Nanobody edits against an S24 family peptidase, asked and answered one at a time

The target is an S24 family peptidase from Glutamicibacter sp., and the sequence used may be a single domain of it.

Target sequence: LIVDRSIQPRDGHVVIAVIDGEMTVKRLSTSPTGVVLKAENPDYPDLHVAELSDFRVWGVATTCLHHLN

Starting nanobody: QVQLVESGGGLVQPGGSLRLSCAASGSISSLNIRGWYRQAPGKQRELVAHINSNGGTYYADSVKGRFTISRDNAKNTVYLQMNSLKPEDTAVYYCNERGLRYDSSSDTWVWGPPSWGQGTQVTVSS

In silico complex, binder last:
Amino acid sequence: LIVDRSIQPRDGHVVIAVIDGEMTVKRLSTSPTGVVLKAENPDYPDLHVAELSDFRVWGVATTCLHHLN
Amino acid sequence: QVQLVESGGGLVQPGGSLRLSCAASGSISSLNIRGWYRQAPGKQRELVAHINSNGGTYYADSVKGRFTISRDNAKNTVYLQMNSLKPEDTAVYYCNERGLRYDSSSDTWVWGPPSWGQGTQVTVSS
């Protein structure tokens, strides 16, 4: 996973999110009710940003090298 | 910083209409959500409507079918068209903006608290 910290996070980006001090990979999604964080792993639930007490974005993921082979 | 200026409030009879405007200036955040809230005396501020950066909208059940939120991105302005007004709609109406903003002290993009306008009074009375 290659992360670019100079890119402004936008709707649809996969980002390194910082939630309660822990880094995790999420996709930013905008809905009529607010911003939702979607896990790339389907076993994890969507998170609604309005319900989070501490949410930040560290950087935007630009490439997933695992699938290039 | 975002600065928000509301306008369009006033006194109107039941069944009437008003259009509120919320002009934004300064650094508008990415992934911004623009909204209208209202607060009647002695009550908590309540959500009326949101509009996101992609144009998706949400309405509280109490205003569905009567109120319409819209945005004009060229003017950085959000509108609330209020039709079929009722005395229960009497309140101070506030617009807000919220989104991700770069924070140099943490070197991250922070989902901070909303920025609020000063409010505009809407009074529905015969």
């Amino acid at each position: 996973l290659i992360v670019d910290r100079s890119i402004q996070p936008r709707d649809g980006h996969v980002v390194i999110a910082v939630i309660d001090g822990e880094m995790t990979v999420k996709r930013l999604s905008t809905s009529p009710t607010g911003v939702v964080l979607k896990a790339e792993n389907p076993d994890y639930p969507d998170l609604h940003v309005a319900e989070l007490s501490d949410f930040r974005v560290w950087g935007v993921a630009t490439t997933c090298l695992h699938h290039l082979n | 910083q975002v600065q928000l200026v509301e306008s369009g409030g006033g006194l109107v009879q039941p069944g009437g209409s008003l259009r509120l405007s919320c002009a934004a200036s300064g650094s508008i955040s990415s992934l911004n959500i623009r909204g209208w809230y209202r607060q009647a005396p002695g009550k908590q501020r309540e959500l009326v409507a949101h509009i996101n950066s992609n144009g998706g909208t949400y309405y509280a059940d109490s205003v569905k079918g009567r109120f319409t939120i819209s945005r004009d991105n060229a003017k950085n302005t959000v509108y609330l068209q209020m039709n079929s007004l009722k005395p229960e709609d009497t309140a101070v109406y506030y617009c807000n903006e919220r989104g991700l903003r770069y924070d140099s002290s943490s070197d991250t993009w922070v989902w901070g608290p909303p920025s609020w306008g000063q409010g505009t009074q809407v009074t529905v009375s015969s």

Everything here, structures and outcomes alike, is computed rather than measured: the rankings come from a model's own score for the interface, and no binding has been tested.

Take Trp111 of the nanobody first, counting residues in order along the chain. It sits in CDR3, where its large aromatic side chain packs against Val35, Val49 and Phe55 of the target, while its backbone hydrogen-bonds with the backbone of Phe55. The edit is Trp111 to Ala, which leaves only a methyl group. How much does the interface depend on that ring?

The variant ranks worse, so the starting design remains the parent sequence. The model no longer places residue 111 with any confidence. A likely reason is that alanine is too small to replace the greasy surface that tryptophan offered to the valines and the phenylalanine.

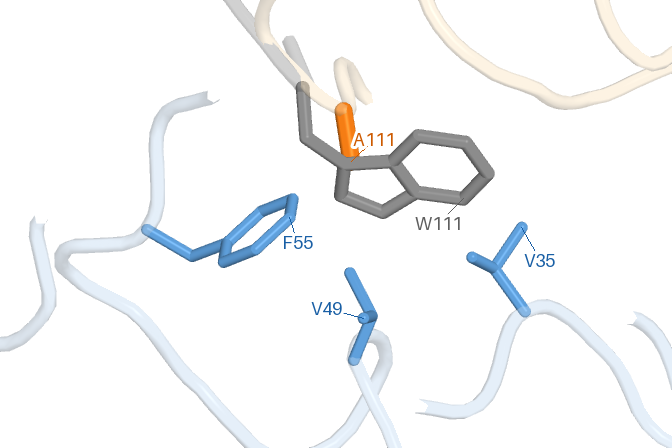
Trp111 to Ala, with the old side chain in gray, the new one in orange, and target residues Val35, Val49 and Phe55 in blue. Throughout, dashed lines are the polar contacts of just the one model drawn; the text counts only contacts that most of the models share.

Now move to CDR2. Asn52 packs on Thr30 of the target, and its side chain hydrogen-bonds to the backbone of Ser31. The edit is Asn52 to Gln, which keeps the amide and lengthens the side chain by one carbon. Does the extra reach help or hurt?

The variant ranks better, and Gln52 is carried forward into a new parent sequence. Gln52 packs on Thr30, Ser31 and Pro32, although the hydrogen bond to the backbone of Ser31 is no longer seen. Nearby, the binder's Leu31 now also packs on Thr30, His50 packs on Pro32, and Ser53 takes up a hydrogen bond to Asp11 as Asn54 gives one up. The longer side chain probably helps by covering more of the target's surface.

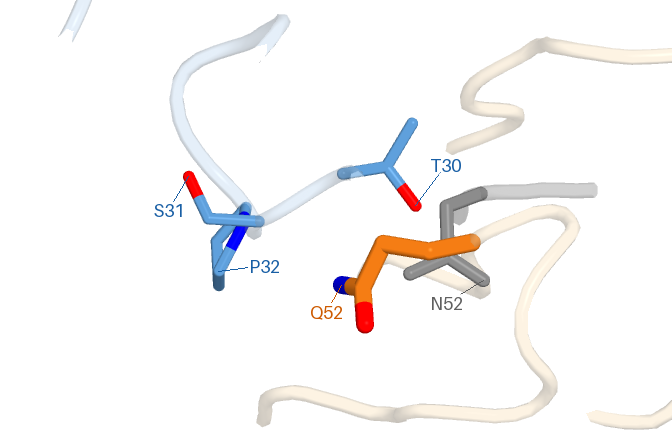
Asn52 to Gln, shown with target residues Thr30, Ser31 and Pro32.

Ser30, in CDR1, lies beside a positively charged target residue. Its side chain hydrogen-bonds to the backbone of Pro9, and it packs on Arg10. The edit is Ser30 to Asp, which introduces a negative charge. Is a charge opposite arginine worth having here?

The variant ranks about the same, so the parent sequence does not change. Asp30 does form a salt bridge with Arg10, packs on Gln8 and Arg10, and makes a hydrogen bond to Gln8 through its own backbone. The serine's bond to the backbone of Pro9 is gone, however. The gain in charge pairing may simply be offset by what is given up.

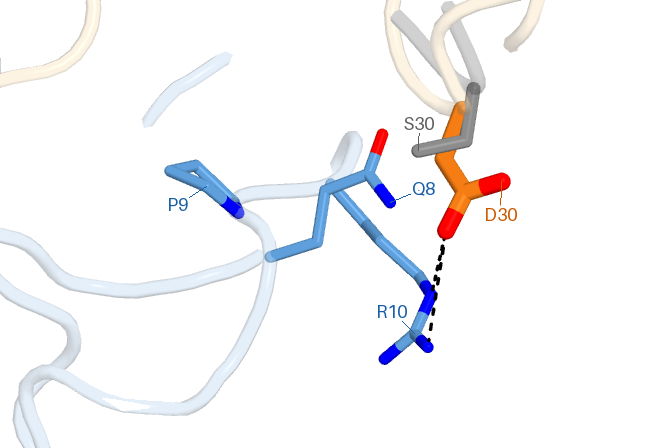
Ser30 to Asp, shown with target residues Gln8, Pro9 and Arg10.

Back in CDR3, Trp109 packs on Gln8 and Pro9 of the target, and its backbone pairs with the backbone of Val57. The edit is Trp109 to Asn, a small polar side chain in place of a broad aromatic one. Can a polar residue hold this spot?

Predicted binding is weaker, and Trp109 stays. The model finds no reliable position for Asn109. Asparagine has neither the size nor the aromatic surface to cover the proline as tryptophan does, which is the probable cause.

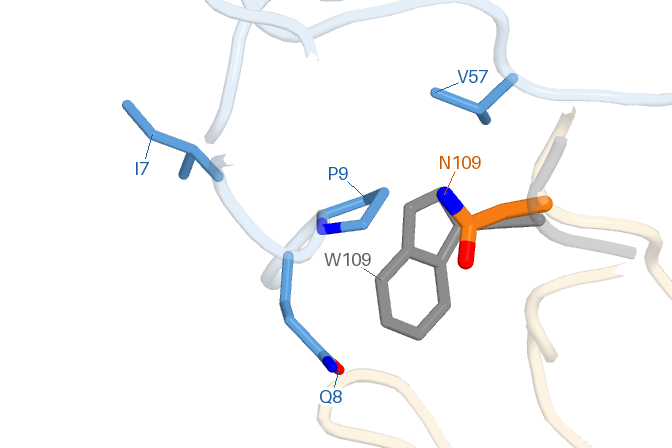
Trp109 to Asn, shown with target residues Ile7, Gln8, Pro9 and Val57.

The same tryptophan, with the same contacts to Gln8, Pro9 and the backbone of Val57, can be replaced by something longer. The edit is Trp109 to Arg, which restores much of the length but adds a positive charge. Is length enough?

It is not, by this prediction: the variant ranks worse, and the parent sequence is kept. Arg109, like Asn109, has no dependable placement. Since a short polar residue and a long charged one both fall behind, the simplest inference is that the position calls for an aromatic, largely nonpolar surface.

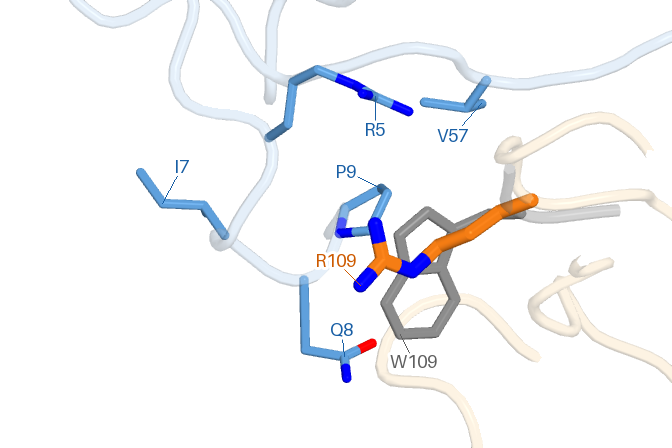
Trp109 to Arg, shown with target residues Arg5, Ile7, Gln8, Pro9 and Val57.

In CDR1, Leu31 packs on Arg10, Asp11, Leu28 and Thr30 of the target. The edit is Leu31 to Phe, exchanging a branched aliphatic side chain for a larger, flat aromatic ring. Does this patch have room for it, and a use for it?

The variant ranks far better, and Phe31 joins Gln52 in the parent sequence. Phe31 keeps all four of the leucine's contacts and adds Ser29 and Val35. In CDR3, the side chain of Arg98 gains a hydrogen bond to the backbone of Glu51, and Ser106 and Thr108 each gain one to Arg56, while Thr108 loses its packing on Val57 and Trp111 its packing on Gly34. The larger ring plausibly helps by burying more nonpolar surface, though the shifts in CDR3 may contribute too.

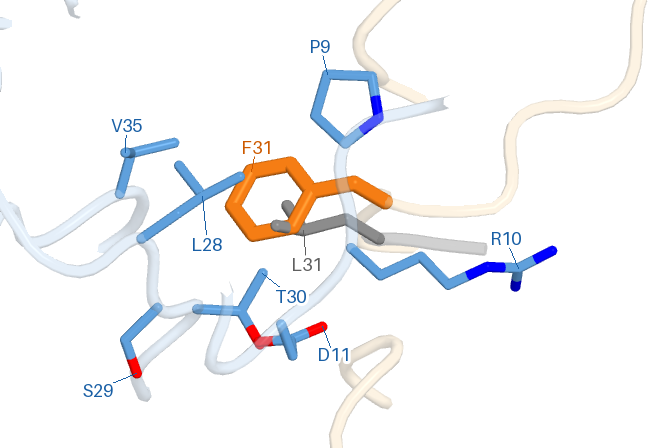
Leu31 to Phe, shown with target residues Pro9, Arg10, Asp11, Leu28, Ser29, Thr30 and Val35.

Val110, in CDR3, packs on the side chain of the target's Arg56. The edit is Val110 to Asp, which trades a greasy side chain for a negatively charged one beside an arginine. Does the opposite charge pay off?

The variant ranks lower, so Val110 is retained. Asp110 still packs on Arg56, but the model shows no salt bridge between them. Elsewhere the hydrogen bonds of Ser30, Gln52 and Asn54 rearrange, and Phe31 loses its packing on Ser29. A fair inference is that the charge costs the nonpolar contact without earning a pairing in return.

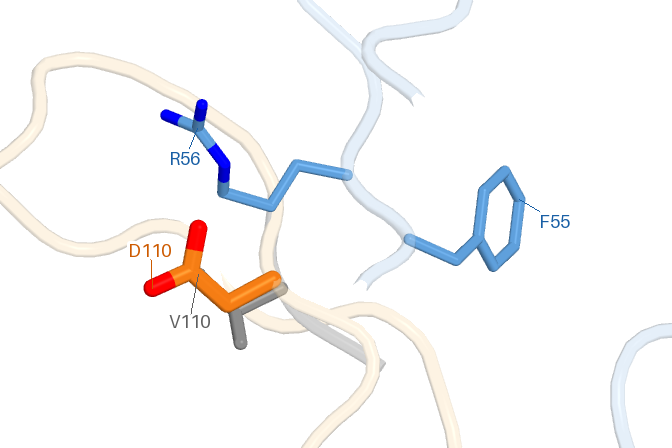
Val110 to Asp, shown with target residues Phe55 and Arg56.

Thr108, also in CDR3, hydrogen-bonds to Arg56 and packs on both Arg56 and Trp58 of the target. The edit is Thr108 to Ser, which keeps the hydroxyl and removes one methyl group. Does so small a trim matter?

It does in the model: this variant is predicted to bind worse, and Thr108 stays. Ser108 keeps the hydrogen bond to Arg56 and the packing on it, but loses Trp58. Arg98 also loses its hydrogen bond to the backbone of Glu51. The missing methyl group, which could rest against the target's tryptophan, is the likeliest explanation.

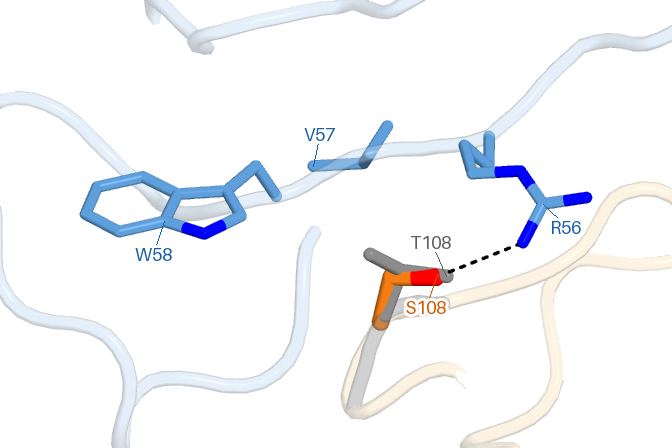
Thr108 to Ser, shown with target residues Arg56, Val57 and Trp58.

Two residues earlier, Ser106 makes a side-chain hydrogen bond to Arg56. The edit is Ser106 to Asp, which could turn that hydrogen bond into a full charge pair. Is the stronger-looking contact a better one?

The variant ranks worse, and the parent sequence stands. Asp106 does form the salt bridge with Arg56, and the binder's Asp103 forms one as well. But the neighboring Asp107 loses its salt bridge with Arg5, and Arg98 loses its hydrogen bond to the backbone of Glu51. Perhaps the added negative charge, in a loop that already has several, disturbs pairings that were working.

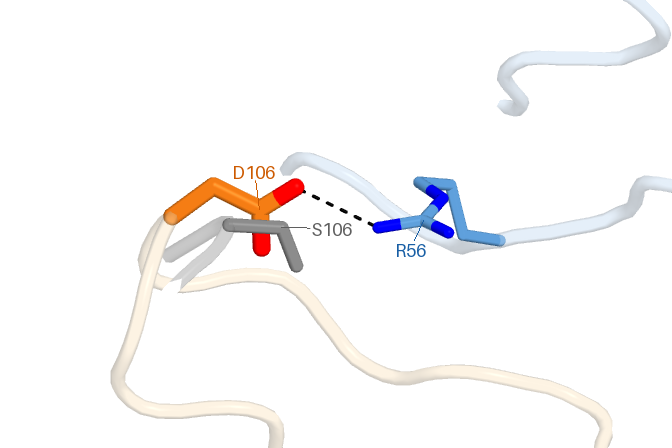
Ser106 to Asp, shown with target residue Arg56.

Ser29 sits at the edge of the interface in CDR1, with only marginal contact to the target's Gln8. The edit is Ser29 to Gln, a longer side chain that might reach further. Can an edge position be put to work?

The variant ranks far worse, and Ser29 is kept. Gln29 makes no more of Gln8 than serine did. Other contacts are exchanged: Gln52 loses its packing on Pro32 and Ser30 its hydrogen bond to Arg10, while Asp103 gains a salt bridge with Arg56. These changes do not account for so large a drop, and the cause is best left open.

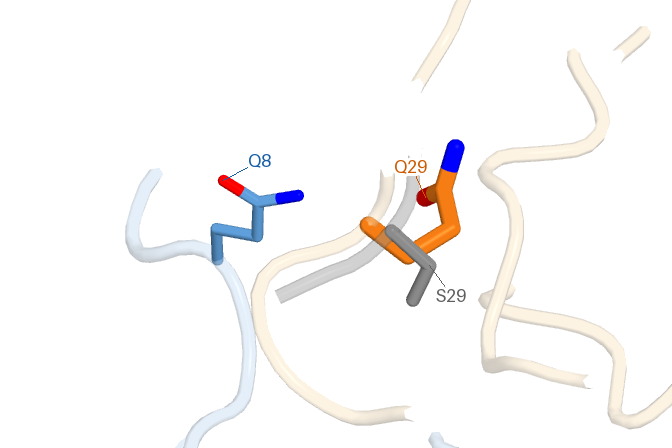
Ser29 to Gln, shown with target residue Gln8.

Ile33, in CDR1, packs on Thr30 and Gly34 of the target. The edit is Ile33 to His, replacing an aliphatic side chain with a polar ring. Will the ring serve as well?

The variant ranks far worse, so Ile33 remains. His33 packs on Gly34 and Val35 but no longer on Thr30, and around it Phe31 loses Ser29 and Gln52 loses Ser31. Histidine's polarity is probably a poor match for a spot that isoleucine fills with purely nonpolar surface.

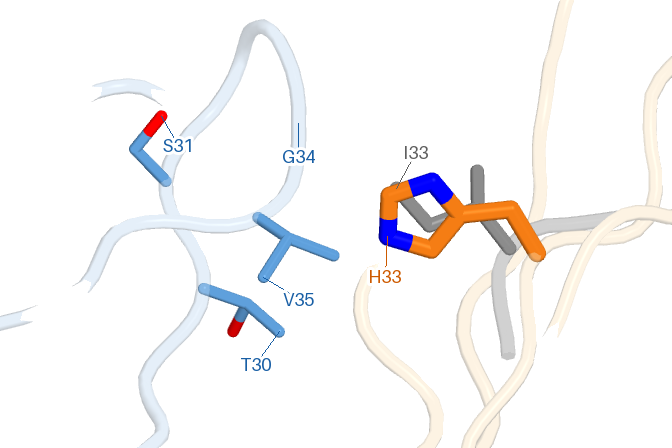
Ile33 to His, shown with target residues Thr30, Ser31, Gly34 and Val35.

Ser53, in CDR2, hydrogen-bonds to the target's Asp11. The edit is Ser53 to Lys, which places a positive charge near that aspartate. Does a salt bridge take over from the hydrogen bond?

No, and predicted binding is far weaker; the parent sequence keeps Ser53. Lys53 settles into no lasting contact with the target. Asn54 picks up a hydrogen bond to Asp11, but Ser30 loses its bonds to Gln8 and Arg10. Lysine is long and flexible, so it may fail to replace the serine's short, direct contact.

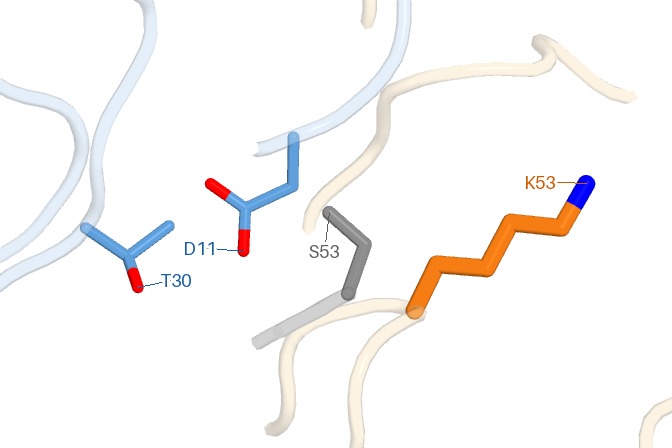
Ser53 to Lys, shown with target residues Asp11 and Thr30.

His50, in CDR2, makes a side-chain hydrogen bond to the backbone of Pro32. The edit is His50 to Thr, a smaller side chain with both a hydroxyl and a methyl group. Can it do the same job in less space?

The variant ranks better, and Thr50 is carried forward alongside Gln52 and Phe31. Thr50 keeps the hydrogen bond to the backbone of Pro32 and also packs on that proline. Ile33 now reaches Pro32 and Thr33, and Asn54 gains a hydrogen bond to Ser29, while Arg98 loses its bond to the backbone of Glu51. The likely benefit is that threonine pairs a polar group with a nonpolar one beside the proline.

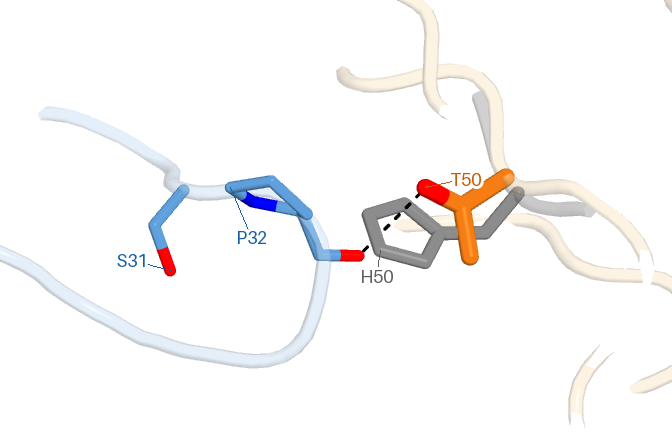
His50 to Thr, shown with target residues Ser31 and Pro32.

In CDR3, Leu100 packs on Pro9, Phe55 and Val57, a nonpolar trio on the target. The edit is Leu100 to Gln, similar in length but polar at its tip. Does the pocket mind?

The variant ranks far worse, and Leu100 stays. Gln100 has no position the model is sure of. Setting a polar amide among nonpolar neighbors, where leucine was well matched, is the probable fault.

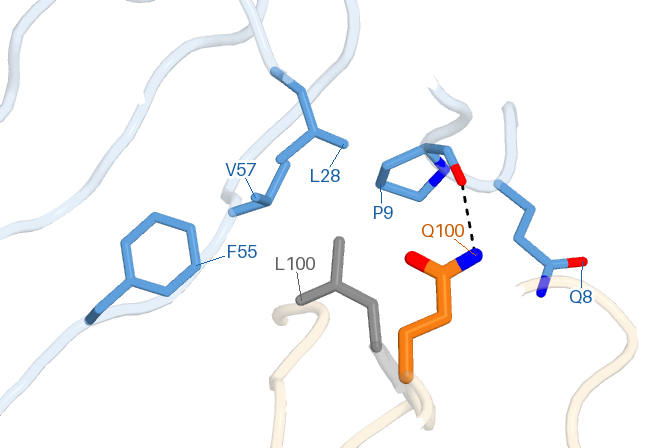
Leu100 to Gln, shown with target residues Pro9, Gln8, Leu28, Phe55 and Val57.

Ser30 can be asked a second question. In the current parent sequence its side chain hydrogen-bonds to Gln8 and Arg10, and it packs on Arg10. The edit is Ser30 to Asn, larger and still polar, but uncharged. Does size matter where charge was tried before?

The variant ranks about the same, and serine is retained. Asn30 keeps the hydrogen bond to Gln8 and packs on Gln8 and Arg10, but loses the hydrogen bond to Arg10. As with aspartate, what is gained seems to balance what is lost.

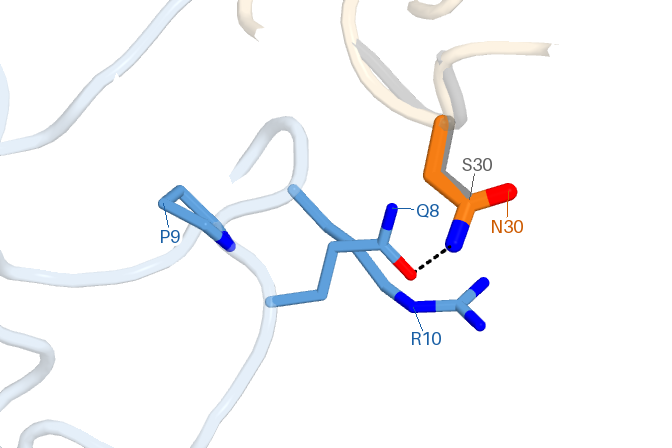
Ser30 to Asn, shown with target residues Gln8, Pro9 and Arg10.

Leu100, packed on Pro9, Phe55 and Val57, can also be tested without changing its polarity. The edit is Leu100 to Ile, the same atoms branched differently. Is nonpolar character all that the position requires?

Apparently not: the variant ranks worse, and the parent sequence keeps Leu100. Ile100 still packs on Pro9 and Val57 but loses Phe55. Trp111 also loses its backbone pairing with Phe55, and Ser30 its packing on Arg10. Since the two side chains are equally greasy, the difference probably lies in their shape.

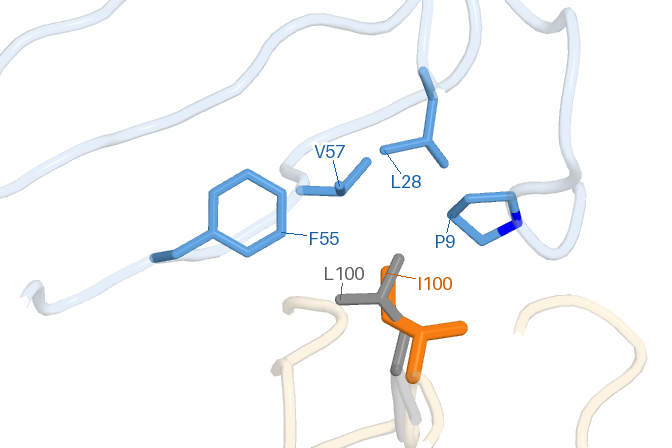
Leu100 to Ile, shown with target residues Pro9, Leu28, Phe55 and Val57.

The best design overall is therefore the starting nanobody with three edits, Asn52 to Gln, Leu31 to Phe and His50 to Thr, and it ranks far better than the start.

Final nanobody: QVQLVESGGGLVQPGGSLRLSCAASGSISSFNIRGWYRQAPGKQRELVATIQSNGGTYYADSVKGRFTISRDNAKNTVYLQMNSLKPEDTAVYYCNERGLRYDSSSDTWVWGPPSWGQGTQVTVSS

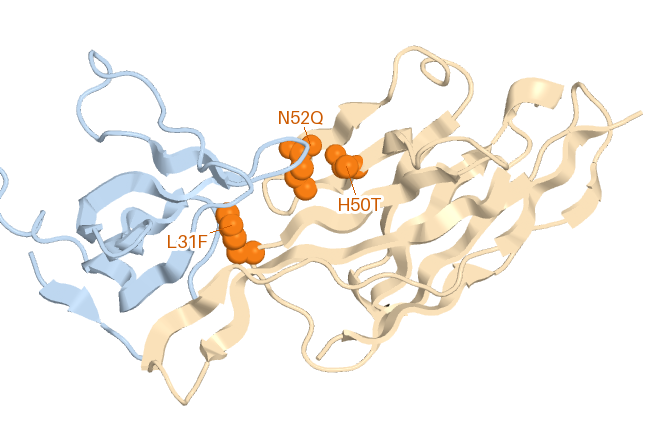
The whole final complex, with the target in pale blue, the binder in pale orange, and the side chains that differ from the start as orange spheres.

What does this target want from a binder? The predictions favor a nonpolar core from CDR3. Positions 109 and 111 call for tryptophan: asparagine and arginine both fail at 109, and alanine fails at 111, though no other aromatic was tried at either. Position 100 wants leucine specifically, since both glutamine and isoleucine rank lower. Valine at 110 and threonine at 108 suit the surface around Arg56 and Trp58 better than the aspartate and serine tried there.

From CDR1, the predictions favor a large aromatic at 31, over Arg10, Leu28 and Val35, and an aliphatic residue at 33. From CDR2, they favor side chains that combine polar groups with some reach or nonpolar surface along Thr30 to Pro32: glutamine at 52 and threonine at 50. Serine at 53, close to Asp11, is better left small. Position 30 is forgiving, with serine, aspartate and asparagine ranking about alike.

The main thing to avoid is adding charge merely because an opposite charge is near. Aspartate at 106 and at 30 forms its salt bridge without improving the ranking, and aspartate at 110 and lysine at 53 form none. Glutamine at 29 is also disfavored, for reasons the contacts do not reveal. Asp107 with Arg5, Arg98 with Glu51, and Tyr58 with Pro32 all make contacts in the final model, but none of these binder positions was edited, so their importance remains untested.